The target is a Peptidase A2 domain-containing protein from Cyanobacteriota.

Target sequence: MSVILVRKEFVGDATFDRLKLWVIPVTTKFEERSHTFNFLVDTGSQRTVIDTVVSKIIDLKVGRESVEGVGVTGKERYFSAKLNLEIGPISFLDQNVLVAISLPGIYSRYQIDGILGADVLQSLYLKIDYPKKLLEIERLTTYY

Starting minibinder: MDFDDFDEEIDAERIEELKEQLKKTHPGEESKHLFRILKALREADNPYVRRRLFRYLKRQLNQ

Backbone model:
Amino acid sequence: MSVILVRKEFVGDATFDRLKLWVIPVTTKFEERSHTFNFLVDTGSQRTVIDTVVSKIIDLKVGRESVEGVGVTGKERYFSAKLNLEIGPISFLDQNVLVAISLPGIYSRYQIDGILGADVLQSLYLKIDYPKKLLEIERLTTYY
Amino acid sequence: MDFDDFDEEIDAERIEELKEQLKKTHPGEESKHLFRILKALREADNPYVRRRLFRYLKRQLNQ
């Protein structure tokens, strides 16, 4: 059985020291364009969400119809898109995401441009250690 | 500085200054995606999106 591990230490991480948020680099890919952005690991979000700025930076194809979702400030309007996500060696191909016009101001202030929600996180093992400031993410590659 | 001053100051001249600065720090082929983002900035109507794209490009100057 193989286990893919993403391991990040947050000792000296300014965002973690201030906000106690688990922010990790996630590479977004659409066609030949690729950029790495900071994503909040958010077990309290049902959906993975990217800021519109991400869609502009990678020239992402965004759906024309808005959808309604529940955000921090209540009901909000989102657009939808598909893109590839990479978290270390872990890949999510053609992942459906929501595109928010803006994320909460505190997130953009700390350069958090995306939120990893349950739609992505449900296939992962998360190991969160606040005293050690350590986040580990695993995905079983094969079992039988 | 304050929110009031900055929305009106992302004009064509500031964008051209940013473009020239990006050419110096990211010469050649690696600047192509930055210029595509500059085009997106010029075309954006939403002040939030304009501010985010401008700030993103400014940060690239320090890489």
């Amino acid at each position: 059985m193989s286990v893919i591990l993403v391991r990040k230490e947050f000792v000296g991480d300014a965002t973690f020291d201030r906000l106690k948020l688990w922010v990790i680099p996630v590479t977004t890919k659409f066609e030949e364009r690729s950029h790495t952005f900071n994503f909040l690991v958010d077990t309290g979000s049902q959906r993975t969400v990217i800021d519109t700025v991400v869609s502009k930076i990678i020239d992402l194809k965004v759906g024309r119809e808005s959808v309604e979702g529940v955000g921090v400030t209540g009901k909000e309007r989102y657009f939808s898109a598909k893109l590839n996500l990479e978290i270390g060696p872990i890949s999510f191909l053609d992942q459906n995401v929501l595109v928010a016009i803006s994320l909460p101001g505190i997130y953009s202030r700390y350069q958090i441009d995306g939120i990893l929600g349950a739609d992505v996180l449900q296939s992962l093992y998360l190991k969160i250690d606040y005293p050690k400031k350590l986040l580990e993410i695993e995905r079983l590659t094969t079992y039988y | 500085m304050d929110f009031d001053d900055f929305d009106e100051e992302i004009d064509a001249e500031r964008i051209e200054e940013l473009k020239e600065q990006l050419k110096k720090t990211h010469p050649g082929e690696e600047s192509k995606h930055l210029f595509r983002i500059l085009k997106a900035l010029r075309e954006a109507d939403n002040p939030y999106v304009r501010r985010r794209l401008f700030r993103y490009l400014k940060r690239q100057l320090n890489q």

Every structure and binding outcome here is a computed prediction, with nothing measured at the bench.

What happens with L53F and Y56F, both in the binder's helix 4?

Prediction: The modelled interface deteriorates sharply, leaving no reliable pose. In the parent, the best design so far, L53 rests against target V53 and K56, while Y56 hydrogen-bonds to target H35. One replacement adds bulk and the other removes a hydroxyl, and this design cannot separate their effects.

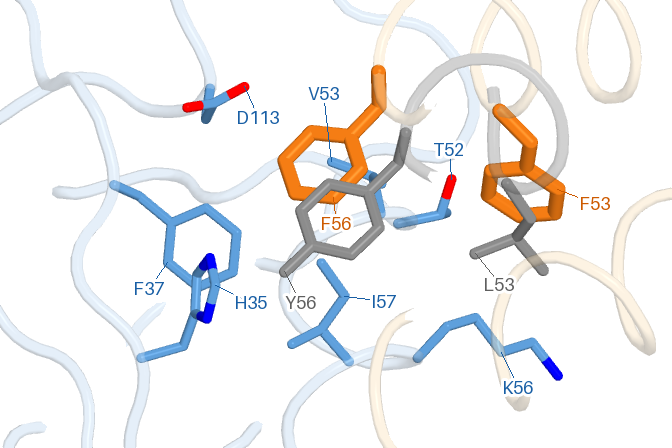
L53F and Y56F near target H35, V53, K56 and I57, with old side chains gray, new ones orange and target residues blue. Dashes in these pictures mark polar contacts in a single prediction; a bond that most other predictions lack is treated as absent in the text.

How about H33D in helix 3 with R52K in helix 4?

Prediction: The modelled interface improves, and both replacements are kept. Binder H33 only grazes target H35, whereas aspartate hydrogen-bonds to it. Lysine preserves arginine's salt bridges to target D51 and D113 but gives up contact with S108. The new hydrogen bond is a plausible cause, though either replacement could contribute.

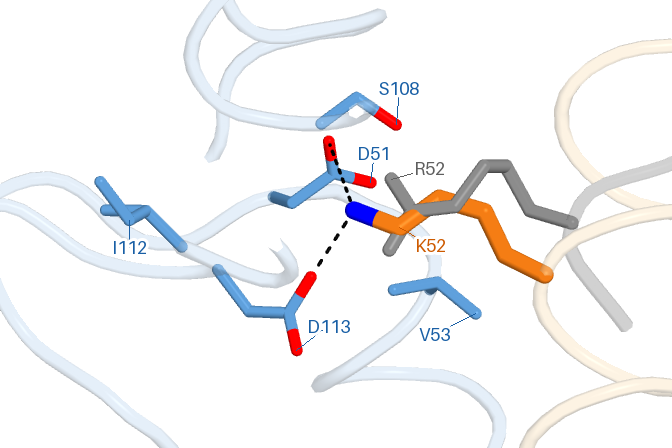
R52K among target D51, V53, S108 and D113.

What if helix 4 takes K52A, Y56R and R59E?

Prediction: The modelled interface deteriorates badly, and the binder's placement becomes uncertain. Alanine cannot form salt bridges with target D51 and D113, arginine removes the ring lying against target H35, F37 and I57, and glutamate reverses a charge beside target Q111. Any of these could be costly.

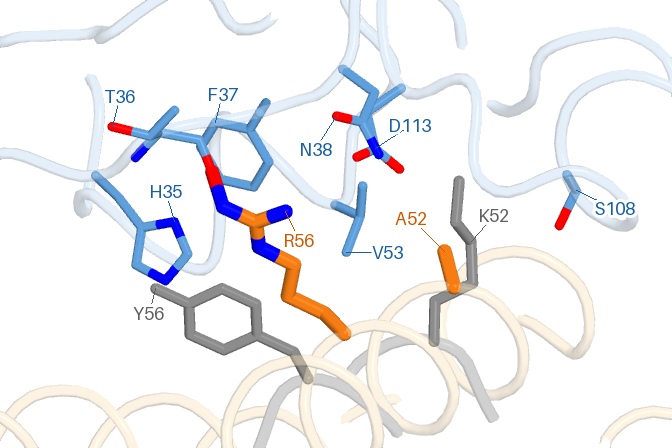
Y56R and K52A with target H35, F37, V53 and D113.

Where do F3D, I37M and R59T, in helices 1, 3 and 4, lead?

Prediction: To a large deterioration of the modelled interface, with no dependable pose. The parent's F3 touches target R109, its I37 meets target I57, and its R59 hydrogen-bonds to target Q111. With all three altered, blame cannot be assigned.

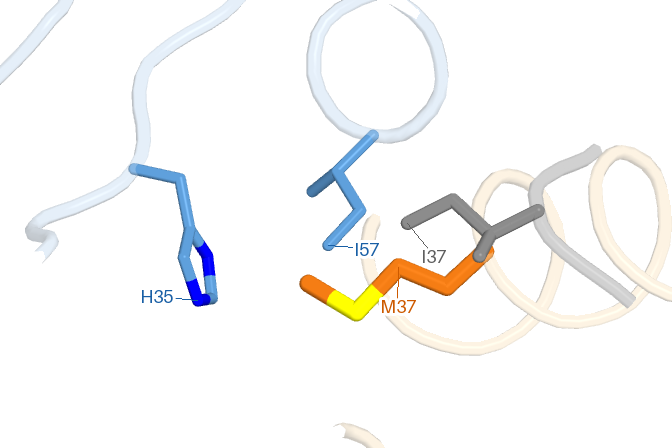
I37M beside target H35 and I57.

How does helix 3 respond to D33Q, R36K and I37F?

Prediction: The modelled interface deteriorates severely, and no trustworthy pose emerges. The parent's D33 hydrogen-bonds to target H35, and its R36 to the backbone of target K56 and I57. Disturbing those bonds may matter, as may crowding target I57 with phenylalanine.

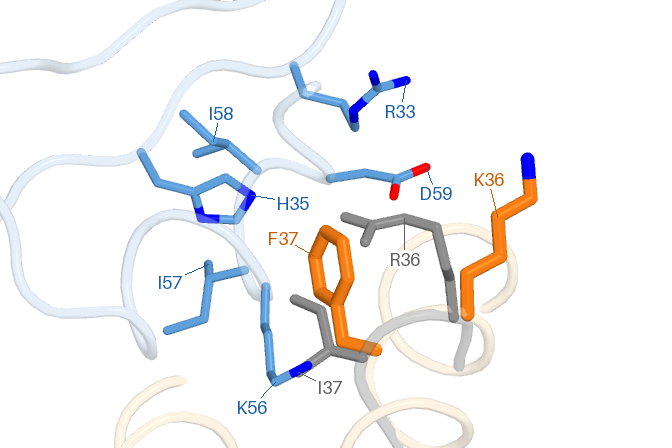
R36K and I37F, laid onto the parent's pose, near target R33, H35, K56 and I57.

What do two leucines, K52L and Y56L, do?

Prediction: They bring a steep deterioration in the modelled interface and leave the pose unresolved. Leucine offers neither a charge for target D51 and D113 nor a flat ring for target H35 and F37, so hydrophobicity alone seems insufficient for this pair.

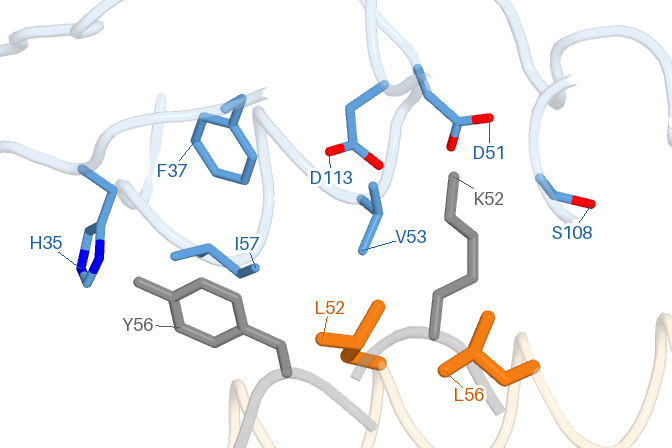
K52L and Y56L facing target H35, F37, D51 and D113.

What comes of pairing R36I with K52R?

Prediction: The modelled interface deteriorates greatly, with no credible placement. Arginine at binder position 52 forms salt bridges in the starting design, so suspicion leans toward R36I, whose side chain cannot hydrogen-bond to the target backbone. Neither is tested alone, however.

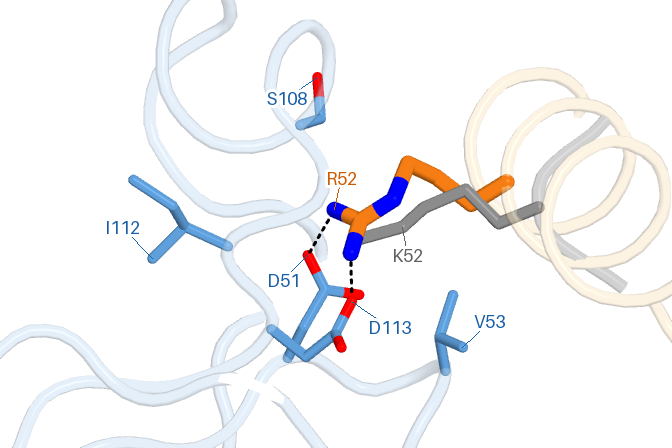
K52R near target D51, S108 and D113.

And F3Q together with Y56M?

Prediction: Again the modelled interface deteriorates sharply and the pose is uncertain. The binder loses one aromatic ring against target R109 and another against target H35, F37 and I57. Flexible side chains may cover those surfaces poorly.

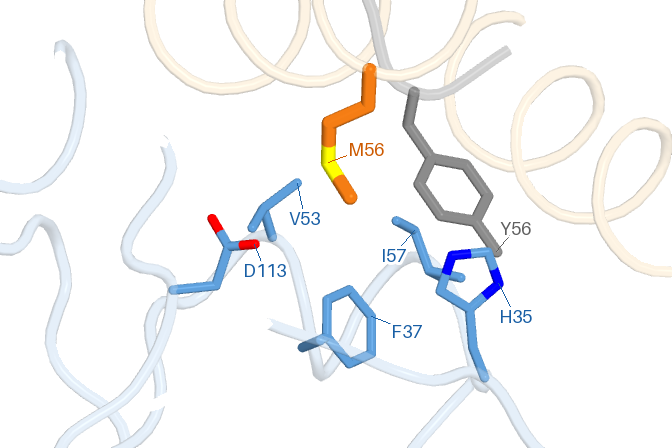
Y56M with target H35, F37 and I57.

What about the neighbouring replacements R55Q and Y56F?

Prediction: The modelled interface improves, making this the parent. Binder F56 still lies against target H35 and I57, so tyrosine's hydrogen bond appears dispensable, and L53F becomes the likelier culprit in the first design. Neither residue at binder position 55 holds a consistent contact here, and the contacts leave the gain unexplained.

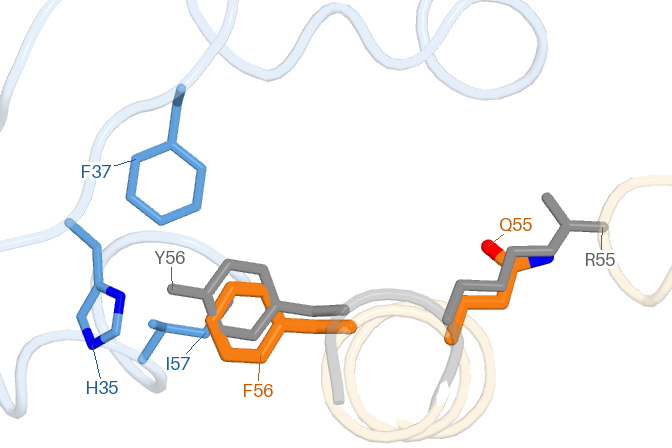
Y56F and R55Q with target H35, F37 and I57.

What does F6W in helix 1 do alone?

Prediction: The modelled interface is essentially unchanged, and the parent stays. Neither ring engages the target consistently, although binder Y48 picks up a hydrogen bond to target S108.

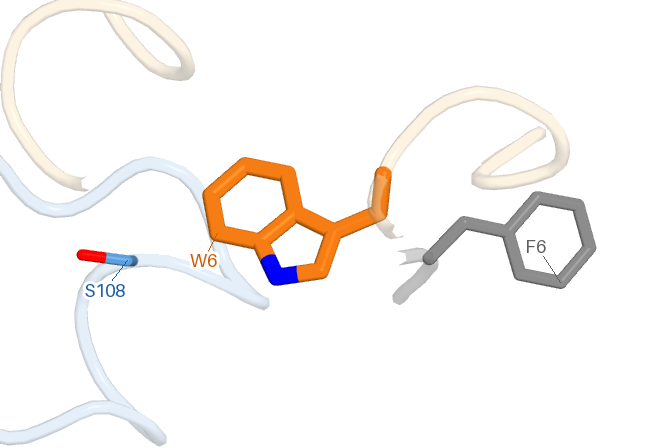
F6W shown with target S108.

How does A40M in helix 3 fare?

Prediction: It improves the modelled interface and is carried forward. Methionine reaches target K56, which alanine does not, probably by lying along the lysine's hydrocarbon stem. Binder V49 also meets that lysine, binder D33 gains a salt bridge to target R33, and binder Y48 hydrogen-bonds to target S108. These gains apparently outweigh two losses, binder R36's bond to the target K56 backbone and binder K52's bridge to target D51.

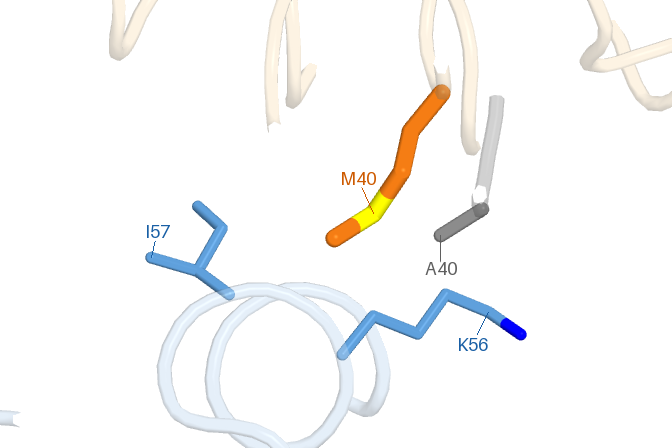
A40M next to target K56 and I57.

What follows from M1V at the N-terminus, plus F6W and R36Y?

Prediction: The modelled interface holds level, so none is kept. Binder V1 reaches target Q111, and W6 touches target S108 and R109, as F6 now does in the parent. Tyrosine stays against target R33, removing a like-charge pairing but also the bond to target I57's backbone. Gains and losses may cancel.

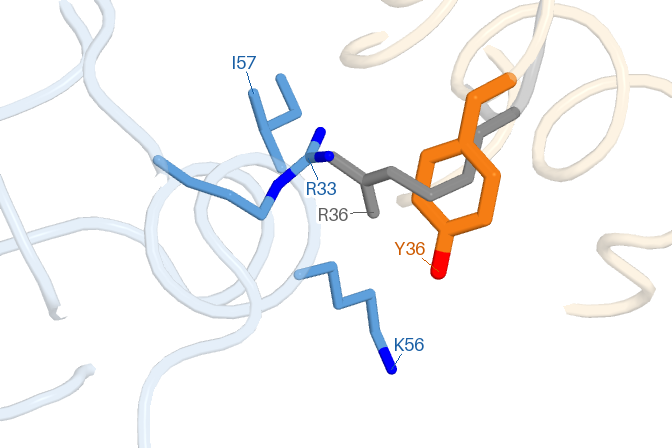
R36Y near target R33, K56 and I57.

Does V49I in helix 4 change anything?

Prediction: The modelled interface stays about the same, and valine remains. Both side chains touch target K56. Binder K52 regains its bridge to target D51 without evident benefit.

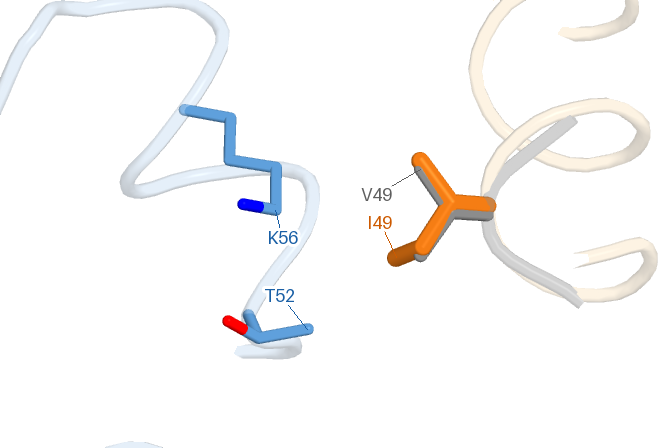
V49I beside target T52 and K56.

What is the effect of K52E with R59V?

Prediction: The modelled interface deteriorates heavily, and the binder has no convincing pose. The parent's K52 and R59 both form salt bridges with target D113. Both positive charges disappear, and glutamate would probably repel this acidic patch.

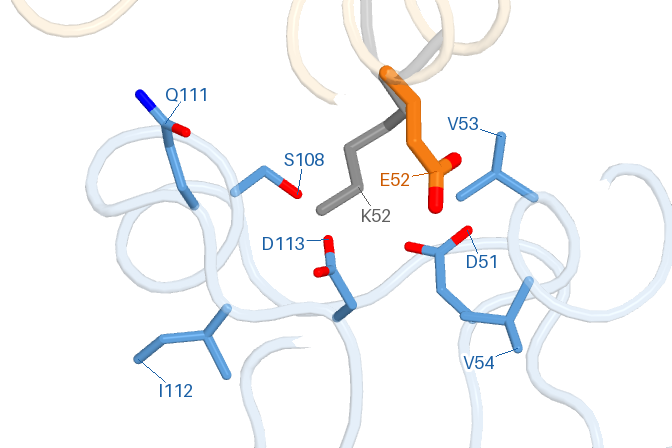
K52E, laid onto the parent's pose, among target D51, V53, I112 and D113.

How about M1S in the N-terminal loop?

Prediction: There is no real change in the modelled interface, so the parent stands. Methionine only brushes target A14 and serine finds no lasting partner, suggesting little is at stake.

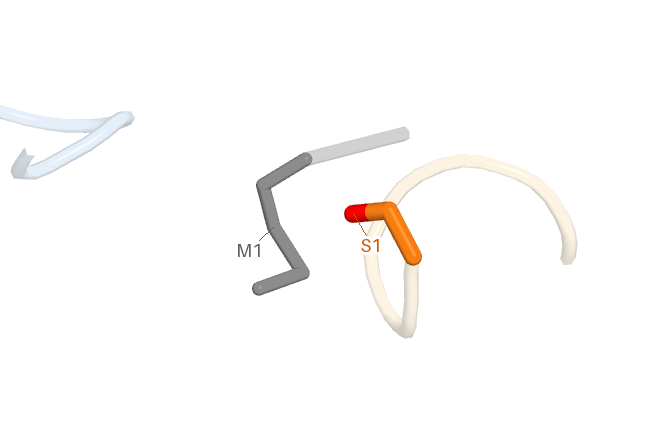
M1S with the old binder laid onto the new pose and no target residue near enough to draw.

What happens when F6W joins E8K, in a loop, and E20K, in helix 2?

Prediction: The modelled interface improves, and all three are kept. Tryptophan retains phenylalanine's contacts with target S108 and R109, while neither lysine steadily touches the target. Binder Y48 settles against target S108 and binder K52 recovers its bridge to target D51, while binder R59 loses its hydrogen bond to target Q111. Because F6W is neutral in an earlier parent, the shift in overall charge may contribute, but the contacts do not settle it.

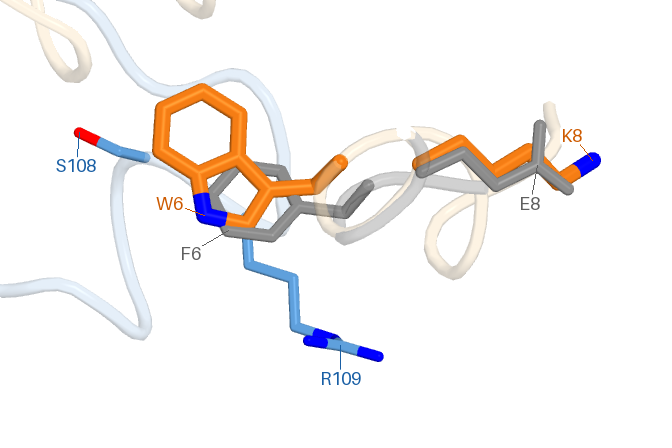
F6W and E8K with target S108 and R109.

This design is the best overall, with a modelled interface that is confidently predicted and greatly improved over the start. It carries F6W, E8K, E20K, H33D, A40M, R52K, R55Q and Y56F.

Final sequence: MDFDDWDKEIDAERIEELKKQLKKTHPGEESKDLFRILKMLREADNPYVRRKLFQFLKRQLNQ

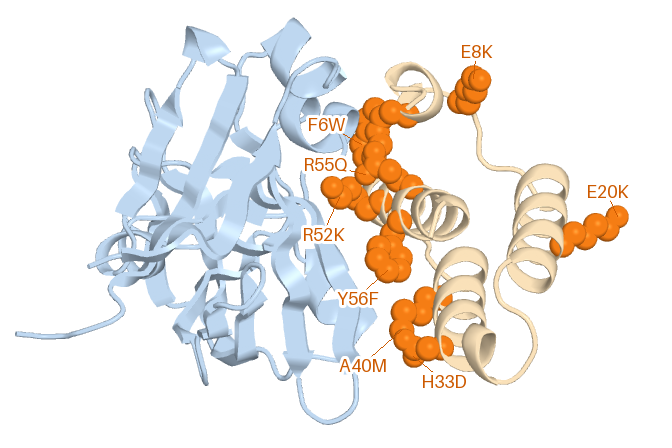
The whole final complex, with the target pale blue, the binder pale orange and side chains that differ from the start as orange spheres.

Against this target, the predictions favor positive charge on helix 4, with binder K52 pairing with target D51 and D113, and binder R59 with target D113. Nearby, binder Y48 hydrogen-bonds to target D51 and S108. They also favor an aromatic ring at binder position 56, hydroxyl optional, against target H35, F37 and I57, while the binder's hydrophobic I37, M40, V49 and L53 cover target V53, K56 and I57.

Acidic groups suit the target's arginines: binder D33 pairs with target R33 and also bonds to H35, and binder D4 and D7 pair with target R109. The binder's aromatic F3 and W6 cover target A14 and S108 to Y110.

The predictions argue against removing the positive charge at binder position 52 or the ring at 56, and suggest caution with phenylalanine at 37 or 53, polar residues at 3, isoleucine at 36 and replacing R59. Each warning comes from combined replacements, so none is established for one position alone.